Among the basic and greasy side chains of this binding site, an aspartate stands out: it is one of only two acidic residues there. It belongs to the target, an ArnR1-like winged helix-turn-helix domain-containing protein from Candidatus Bathyarchaeota archaeon.

Target sequence: MAVNKSSGNSHRGRLDIISDILEASRRKVRKTQLMYRCNLSFKQVEHYLGFLLERKLLCHVDGDPCTFKITSKGERFLQAYKSLLRLMG

The binder was a nanobody, numbered sequentially along its chain rather than by an antibody scheme.

Starting binder sequence: QVQLQESGGGLVQAGGSLRLSCAASGRTDSIYAMGWFRQAPGKEREFVAAVLLDSGRTYYADSVKGRFTISRDNAKNTVFLQMNSLKPEDTAVYYCAGFELSIDVDDVIPEFYWGKGTQVTVSS

Computed backbone of the complex, before any changes:
């Protein structure tokens, strides 16, 4: 039986989810692709996209409100987060 | 700024228990994780346990799994380390740590806050 990725999400923290979204958005991506790739419900993806756009970790591309890509600030977030995880072993 | 205040250290016989506390004060609303590190004489500081304040997910070093439990209060301003079945090799200075990622206008900066440490000595 295939492992349900949604079960894994119940144990992820907010930073893990943000990191997953930013990793998936290194190339431009659409909202539905993020839902599938990151194991997110519609409510979750709307919530995290709002946060990421507000903090400028993610941006819209091609003038399309449904297409996103990581910013340089988002890349720095990923680097900082990985450094934090190294301290936790 | 975040300030961390530790308590609960002391001398205990092998097989005994201690409970460490760490209270965070100041601007605590952006702290994402809190935890414990320890440093024995002549050794590097090592990770012991941590909890993510959002999810409650916990992490433990292999050497303490099953013996130590990290927990937090409802306000997520205080974390506890329950240390059971203590061994002489658990003797160390225990440091509370707070972790945040500050997202300002132009940058993302990890911020690390350390307590002053509390001595735990386990006699054989």
């Amino acid at each position: 039986m295939a492992v349900n990725k949604s079960s894994g999400n119940s144990h992820r923290g907010r930073l893990d989810i943000i990191s997953d979204i930013l990793e998936a958005s290194r190339r431009k991506v659409r909202k539905t692709q993020l839902m599938y790739r990151c194991n997110l419900s519609f409510k979750q993806v709307e919530h995290y996209l709002g946060f990421l756009l507000e903090r400028k970790l993610l941006c819209h591309v091609d003038g399309d409100p449904c297409t996103f890509k990581i910013t340089s600030k988002g890349e720095r977030f990923l680097q900082a987060y990985k450094s934090l995880l190294r301290l936790m072993g | 700024q975040v300030q961390l205040q530790e308590s609960g250290g002391g001398l205990v016989q092998a097989g005994g228990s201690l409970r460490l506390s760490c209270a965070a004060s100041g601007r605590t609303d952006s702290i994402y994780a809190m935890g414990w590190f320890r440093q024995a004489p002549g050794k590097e500081r090592e990770f012991v346990a941590a909890v993510l304040l959002d999810s409650g997910r916990t992490y433990y070093a292999d050497s303490v799994k099953g013996r130590f439990t990290i927990s937090r209060d409802n306000a997520k301003n205080t974390v506890f380390l329950q240390m059971n079945s203590l061994k002489p090799e658990d003797t160390a200075v225990y440091y509370c740590a707070g972790f945040e990622l500050s997202i300002d206008v132009d940058d993302v900066i990890p911020e690390f806050y350390w307590g002053k440490g509390t001595q735990v000595t386990v006699s054989s």

The aspartate is D16. Around it lie the target's basic R14, R55, K73 and R76 and a hydrophobic surface including L15, F77, Y81, L84 and M88. The model could not place the starting binder dependably, so its contacts are unknown. Structures and changes in binding alike were computed, not measured; whether any of these binders works is unknown. Each step altered the running best, which was replaced only by a variant predicted to bind better.

## Step 1: D54E/E111R

It was D54E/E111R whose consequences for binding were examined first: binding was predicted to improve plainly, and the pair was carried forward. In CDR2, E54 lay against target G13 and R14, its side chain forming a salt bridge with R14 and a hydrogen bond to that residue's backbone. Glutamate's negative charge probably suited this basic spot. R111, in CDR3, found no steady partner. The earlier contacts were unknown, so the gain cannot be assigned to either substitution.

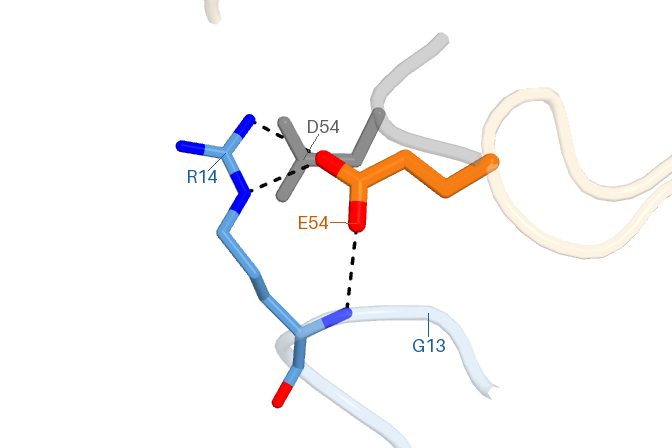
Close-up of D54E, with the old side chain in gray, the new one in orange and target residues G13 and R14 in blue. The close-ups each come from a single predicted structure, whose polar contacts are dashed; the text follows the consensus of the predictions, so the two can differ.

## Step 2: Y59W/D107L

The binder with Y59W/D107L was predicted to underperform the running best by a wide margin. In CDR2, Y59 had rested on target M88; in CDR3, D107 had formed a salt bridge with target R76. The variant could not be placed reliably, so its new contacts are unknown. Leucine has no charge to offer R76, which may have contributed, but the two substitutions were not separated.

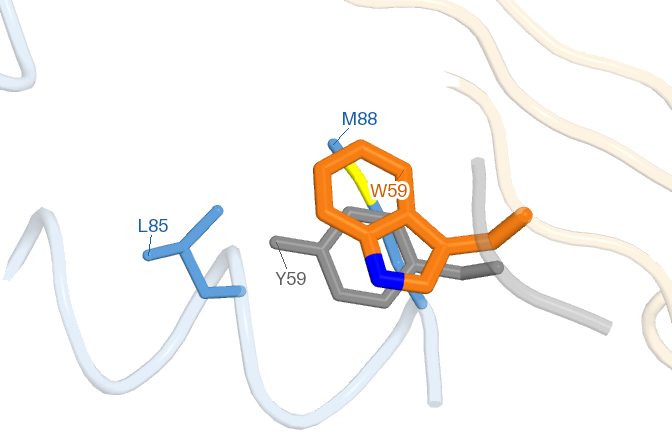
Close-up of Y59W beside target residues L85 and M88.

## Step 3: A33T/V108F/F112Y

A note on A33T/V108F/F112Y: together they were predicted to weaken affinity for the target plainly. T33, in CDR1, still touched target M88, and Y112, in CDR3, still covered L84 and L87. F108, also in CDR3, kept V108's contacts with K73 and F77 and added L57 and R76. Elsewhere, E54 lost its salt bridge with R14, while D106 gained one with K73. The larger ring at 108 may have disturbed its surroundings, but the contacts do not settle the cause.

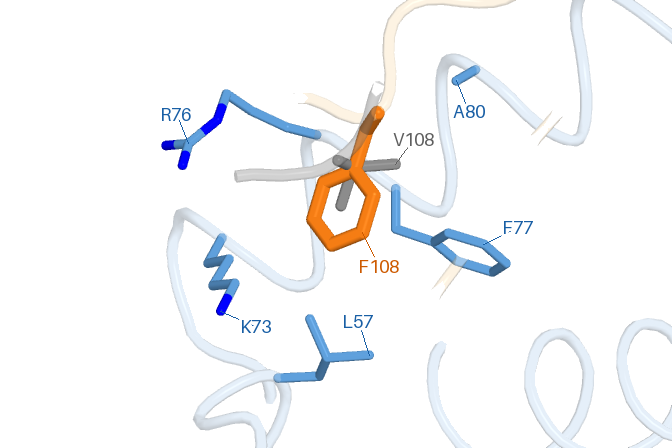
Close-up of V108F with target residues L57, K73, R76, F77 and A80.

## Step 4: Y32D/I103K/D104T

As a variant of the running best, Y32D/I103K/D104T was predicted to be a far weaker binder of the target. Y32, in CDR1, had lain against L15 and Y81, with side-chain hydrogen bonds to D16 and Y81. In CDR3, I103 had sat among F51, R55, L57 and F77, its backbone bonded to R55, and D104's backbone had bonded to K73. No dependable placement survived. Putting charges at two largely hydrophobic contacts was probably costly, though the blame cannot be divided.

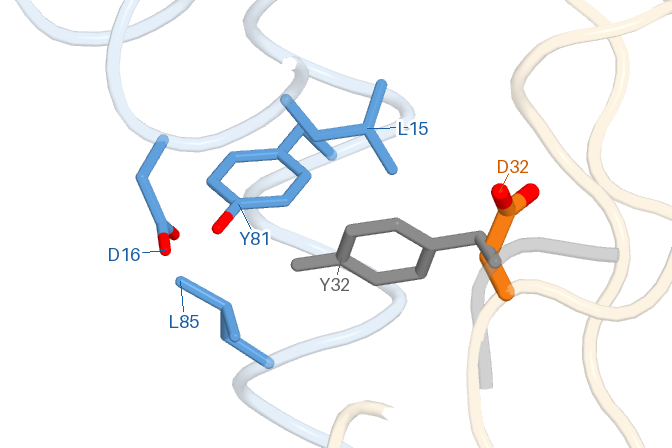
Close-up of Y32D with target residues L15, D16, Y81 and L85.

## Step 5: Y32F/S55T/V105L

It was Y32F/S55T/V105L whose consequences came next: binding was predicted to improve greatly, and the set became the running best. In CDR1, F32 gave up the hydrogen bonds to D16 and Y81 but kept L15 and Y81 and added L84 and M88. In CDR2, T55 settled on H11 and R12, where S55 had made only light contact. In CDR3, L105 kept the backbone hydrogen bond to K73. A nonpolar ring probably suited the hydrophobic surface around 32, though the three substitutions arrived together.

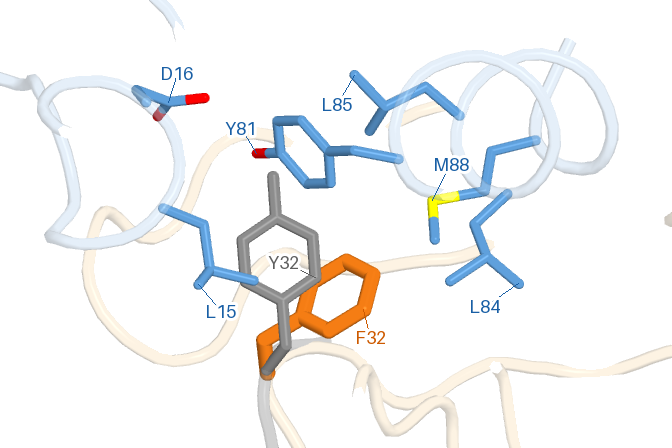
Close-up of Y32F with target residues L15, D16, Y81, L84, L85 and M88.

## Step 6: L52E/F112V

The binder with L52E/F112V was predicted to outbind the running best plainly, and it was carried forward. In CDR2, L52 had touched M88; E52 instead stood near D16, a like charge that should be unfavorable. In CDR3, the smaller V112 only grazed L84 and L87, which F112 had covered. Elsewhere, the binder's R57 gained a salt bridge with D16 and its F37 reached L87. The contacts at the two changed positions do not explain the gain.

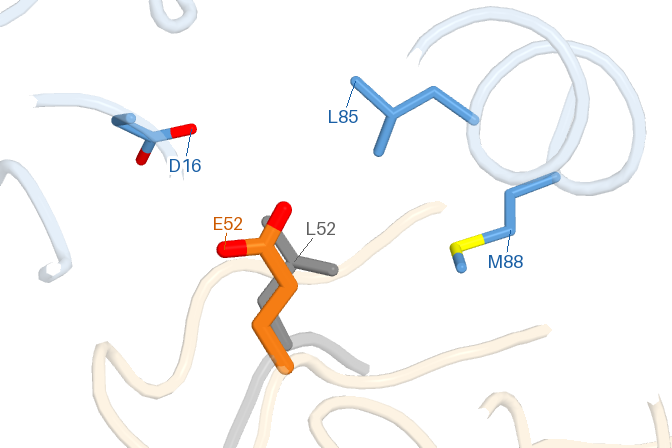
Close-up of L52E with target residues D16, L85 and M88.

## Step 7: F32Y/F99I/D106A

A note on F32Y/F99I/D106A: the set was predicted to weaken affinity for the target severely. In CDR1, Y32 kept L15, Y81 and M88 but lost L84. In CDR3, I99 exchanged F99's contact with L87 for one with L84 while keeping M88, and A106 retained only a slight touch on K73, losing R76. The returning hydroxyl may have fitted poorly among nonpolar neighbors, but any of the three could have contributed.

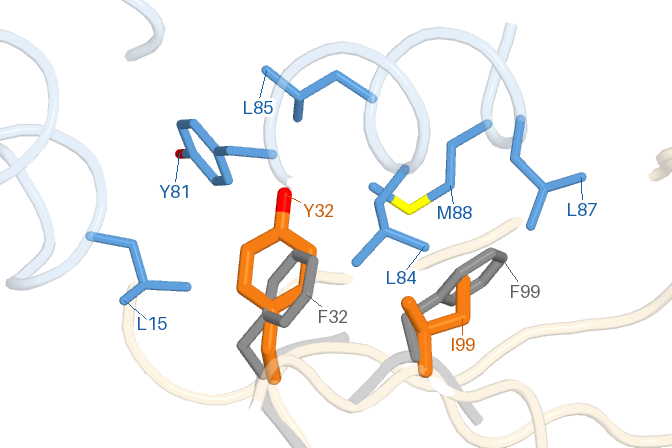
Close-up of F32Y and F99I with target residues L15, Y81, L84, L85, L87 and M88.

## Step 8: D104S/P110A

As a variant of the running best, D104S/P110A was predicted to be an equally effective binder of the target. Both positions lie in CDR3. S104 kept the hydrogen bond to K73, which comes from the backbone and so does not require aspartate's side chain. A110 lost P110's contact with A80 but stayed against L84.

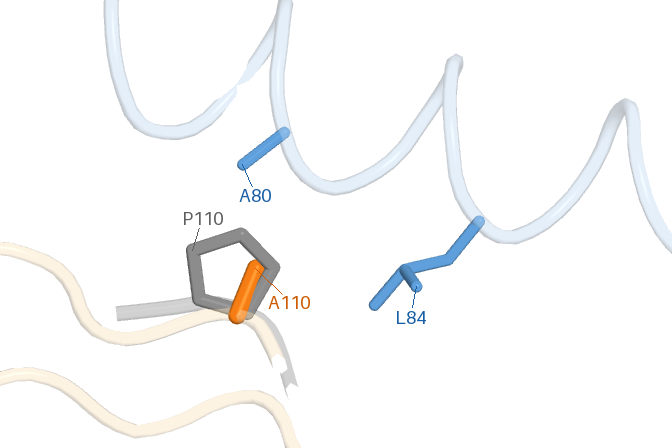
Close-up of P110A with target residues A80 and L84.

## Step 9: F32W/A50I

It was F32W/A50I whose consequences were tested here: binding was predicted to worsen sharply. W32, in CDR1, kept every contact of F32 and added L85; I50, in CDR2, still touched M88. Neighboring A33 lost M88. Both new side chains were larger, so crowding is possible, but the contacts alone do not explain the loss.

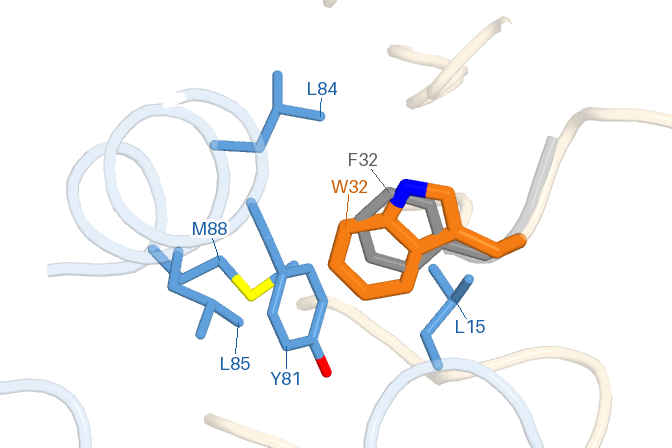
Close-up of F32W with target residues L15, Y81, L84, L85 and M88.

## Step 10: L101R/I103V/V112L

The binder with L101R/I103V/V112L was predicted to underperform the running best by a wide margin. All three positions lie in CDR3. L101 had nestled against F77, Y81 and L84, I103 had filled the area around F51, R55, L57 and F77, and V112 had lightly touched L84 and L87. The variant had no trustworthy placement. A charged arginine probably sat badly in L101's hydrophobic surroundings, though its effect was not isolated.

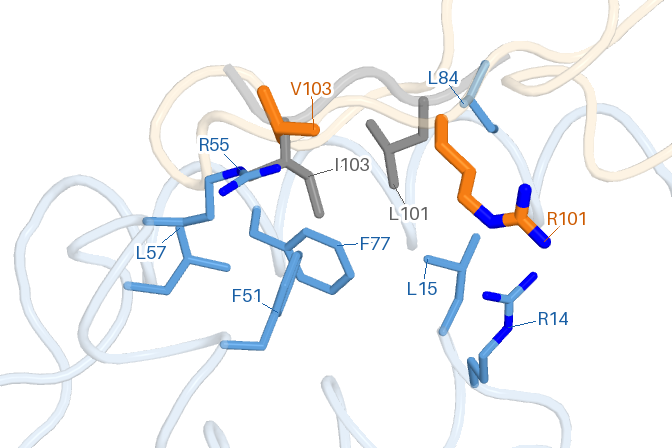
Close-up of L101R and I103V, with the variant laid onto the earlier design's pose, near target residues R14, L15, F51, R55, L57, F77 and L84.

## Step 11: F32A/L105I

A note on F32A/L105I: the pair was predicted to weaken affinity for the target severely. In CDR1, A32 kept only a faint touch on L15, losing Y81, L84 and M88. In CDR3, I105 preserved the backbone hydrogen bond to K73. Alanine was probably too small to replace the ring's hydrophobic contact.

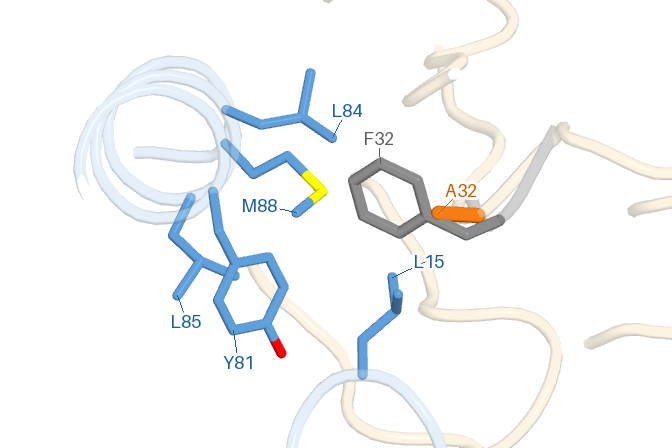
Close-up of F32A with target residues L15, Y81, L84, L85 and M88.

## Step 12: R57K/I103V

As a variant of the running best, R57K/I103V was predicted to be an equally effective binder of the target. In CDR2, K57 lost the salt bridge with D16 and found no steady replacement. In CDR3, V103 lost F51 but kept R55, L57 and F77, along with the backbone hydrogen bond to R55. Valine, still nonpolar, probably preserved enough of isoleucine's role.

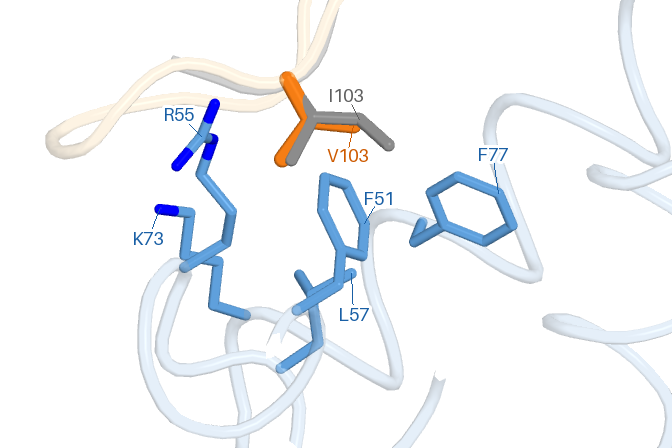
Close-up of I103V with target residues F51, R55, L57, K73 and F77.

## Step 13: R57S/Y59M/L105Y

It was R57S/Y59M/L105Y whose consequences were examined next: binding was predicted to hold. In CDR2, S57 lost D16 and merely brushed K5 and S6, while M59 kept M88 and added V3 and K5. In CDR3, Y105 retained its backbone hydrogen bond to K73. E54 lost its salt bridge with R14. Methionine's nonpolar contacts may have offset some losses, but the set cannot show this.

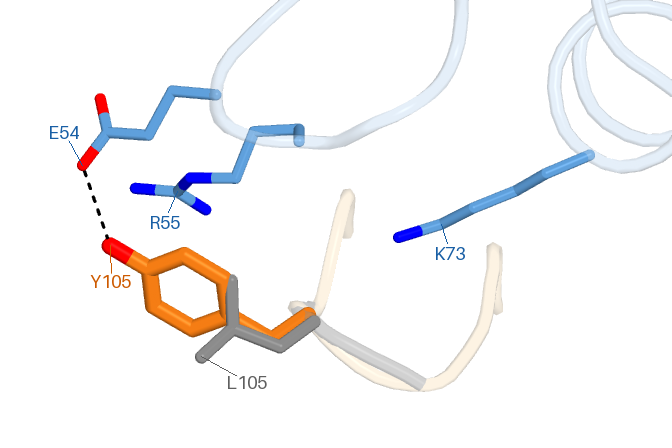
Close-up of L105Y with target residues E54, R55 and K73.

## Step 14: D107Y/V108E

The binder with D107Y/V108E was predicted to underperform the running best by a wide margin. Both positions lie in CDR3. Y107 replaced D107's salt bridge with R76 by a glancing touch, and E108 lost V108's contacts with K73 and F77, only grazing R76. The backbone hydrogen bonds from D104 and L105 to K73 also disappeared. Losing the charge at 107 and the nonpolar side chain at 108 probably hurt, in unknown proportion.

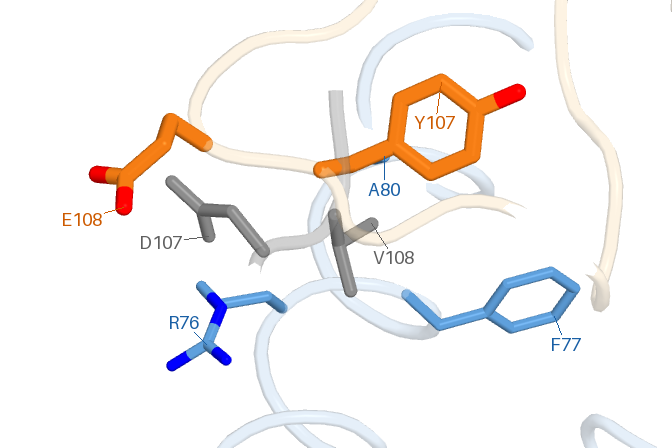
Close-up of D107Y and V108E, with the old binder laid onto the new pose, near target residues R76, F77 and A80.

## Step 15: D29S/P110A

A note on D29S/P110A: the pair was predicted to leave affinity for the target as it was. Neither D29 nor S29, in CDR1, had a steady target contact. In CDR3, A110 again gave up A80 and kept L84, which was apparently enough.

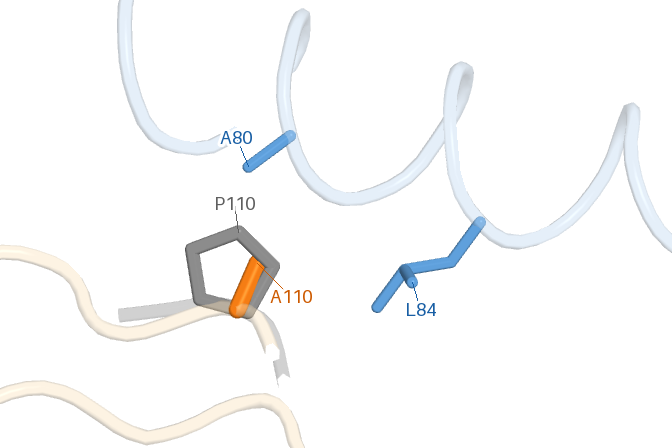
Close-up of P110A, here paired with D29S, with target residues A80 and L84.

## Step 16: F32L/L105D/R111I

As a variant of the running best, F32L/L105D/R111I was predicted to be a plainly weaker binder of the target. In CDR1, L32 held only L15, losing Y81, L84 and M88. In CDR3, D105 kept its backbone hydrogen bond to K73, and I111, like R111, made slight contact with L84. I103 lost F51 and L57. Leucine is nonpolar but lacks phenylalanine's ring, a likely part of the loss.

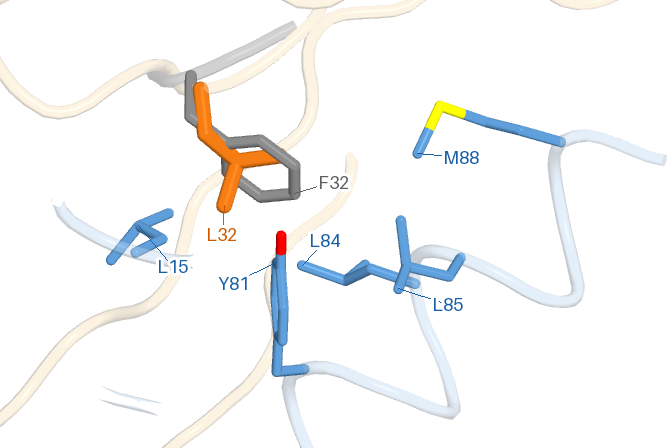
Close-up of F32L with target residues L15, Y81, L84, L85 and M88.

## Step 17: D29S/D104S

It was D29S/D104S whose consequences closed the series: binding was predicted to hold. S29, in CDR1, remained without a steady target contact, and S104, in CDR3, kept the backbone hydrogen bond to K73. Neither lost side chain appeared necessary.

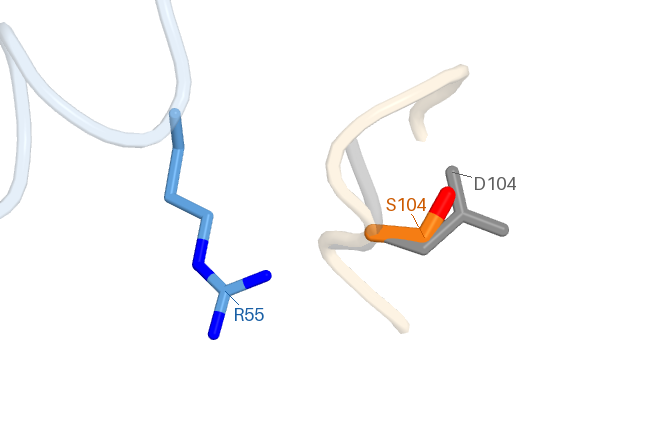
Close-up of D104S with target residue R55.

## What this target wants

The best predicted binder was the one carried forward from step 6, expected to bind far better than the starting design.

Final binder sequence: QVQLQESGGGLVQAGGSLRLSCAASGRTDSIFAMGWFRQAPGKEREFVAAVELETGRTYYADSVKGRFTISRDNAKNTVFLQMNSLKPEDTAVYYCAGFELSIDLDDVIPRVYWGKGTQVTVSS

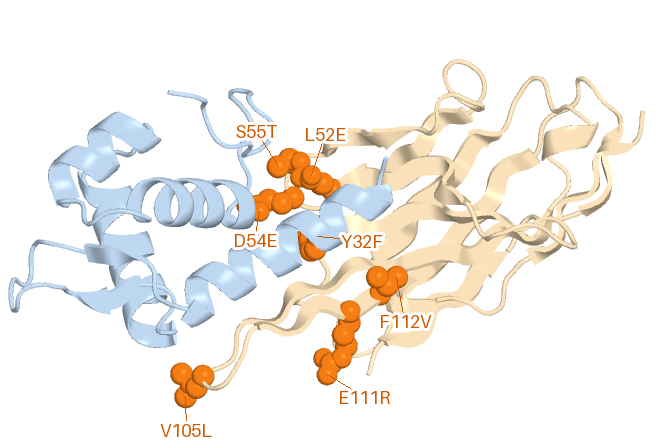
The whole final complex, with the target in pale blue, the binder in pale orange and the side chains that differ from the start as orange spheres.

The predictions favor phenylalanine at binder position 32, against target L15, Y81, L84 and M88. Tyrosine, tryptophan, alanine and leucine all appeared in weaker variants of the final design, though always with other substitutions. They also favor nonpolar side chains at 101 and 103: valine was tolerated at 103, whereas sets placing a charge at either position fared far worse.

Aspartate at 107, facing R76, and valine at 108, near K73 and F77, look worth keeping, although their effects were never isolated. Glutamate at 54 suits R14, but its salt bridge may be dispensable, since one variant lost it without a predicted penalty. E52 came with an improvement that its contacts do not explain.

There is more freedom at 29, 57, 104 and 110, where the substitutions tried in steps 8, 12, 13, 15 and 17 left predicted binding unchanged. At 104, the backbone contact with K73 seems to matter more than the side chain. The predictions advise against placing charge in the hydrophobic contacts, or assuming that a larger side chain with more contacts will bind better.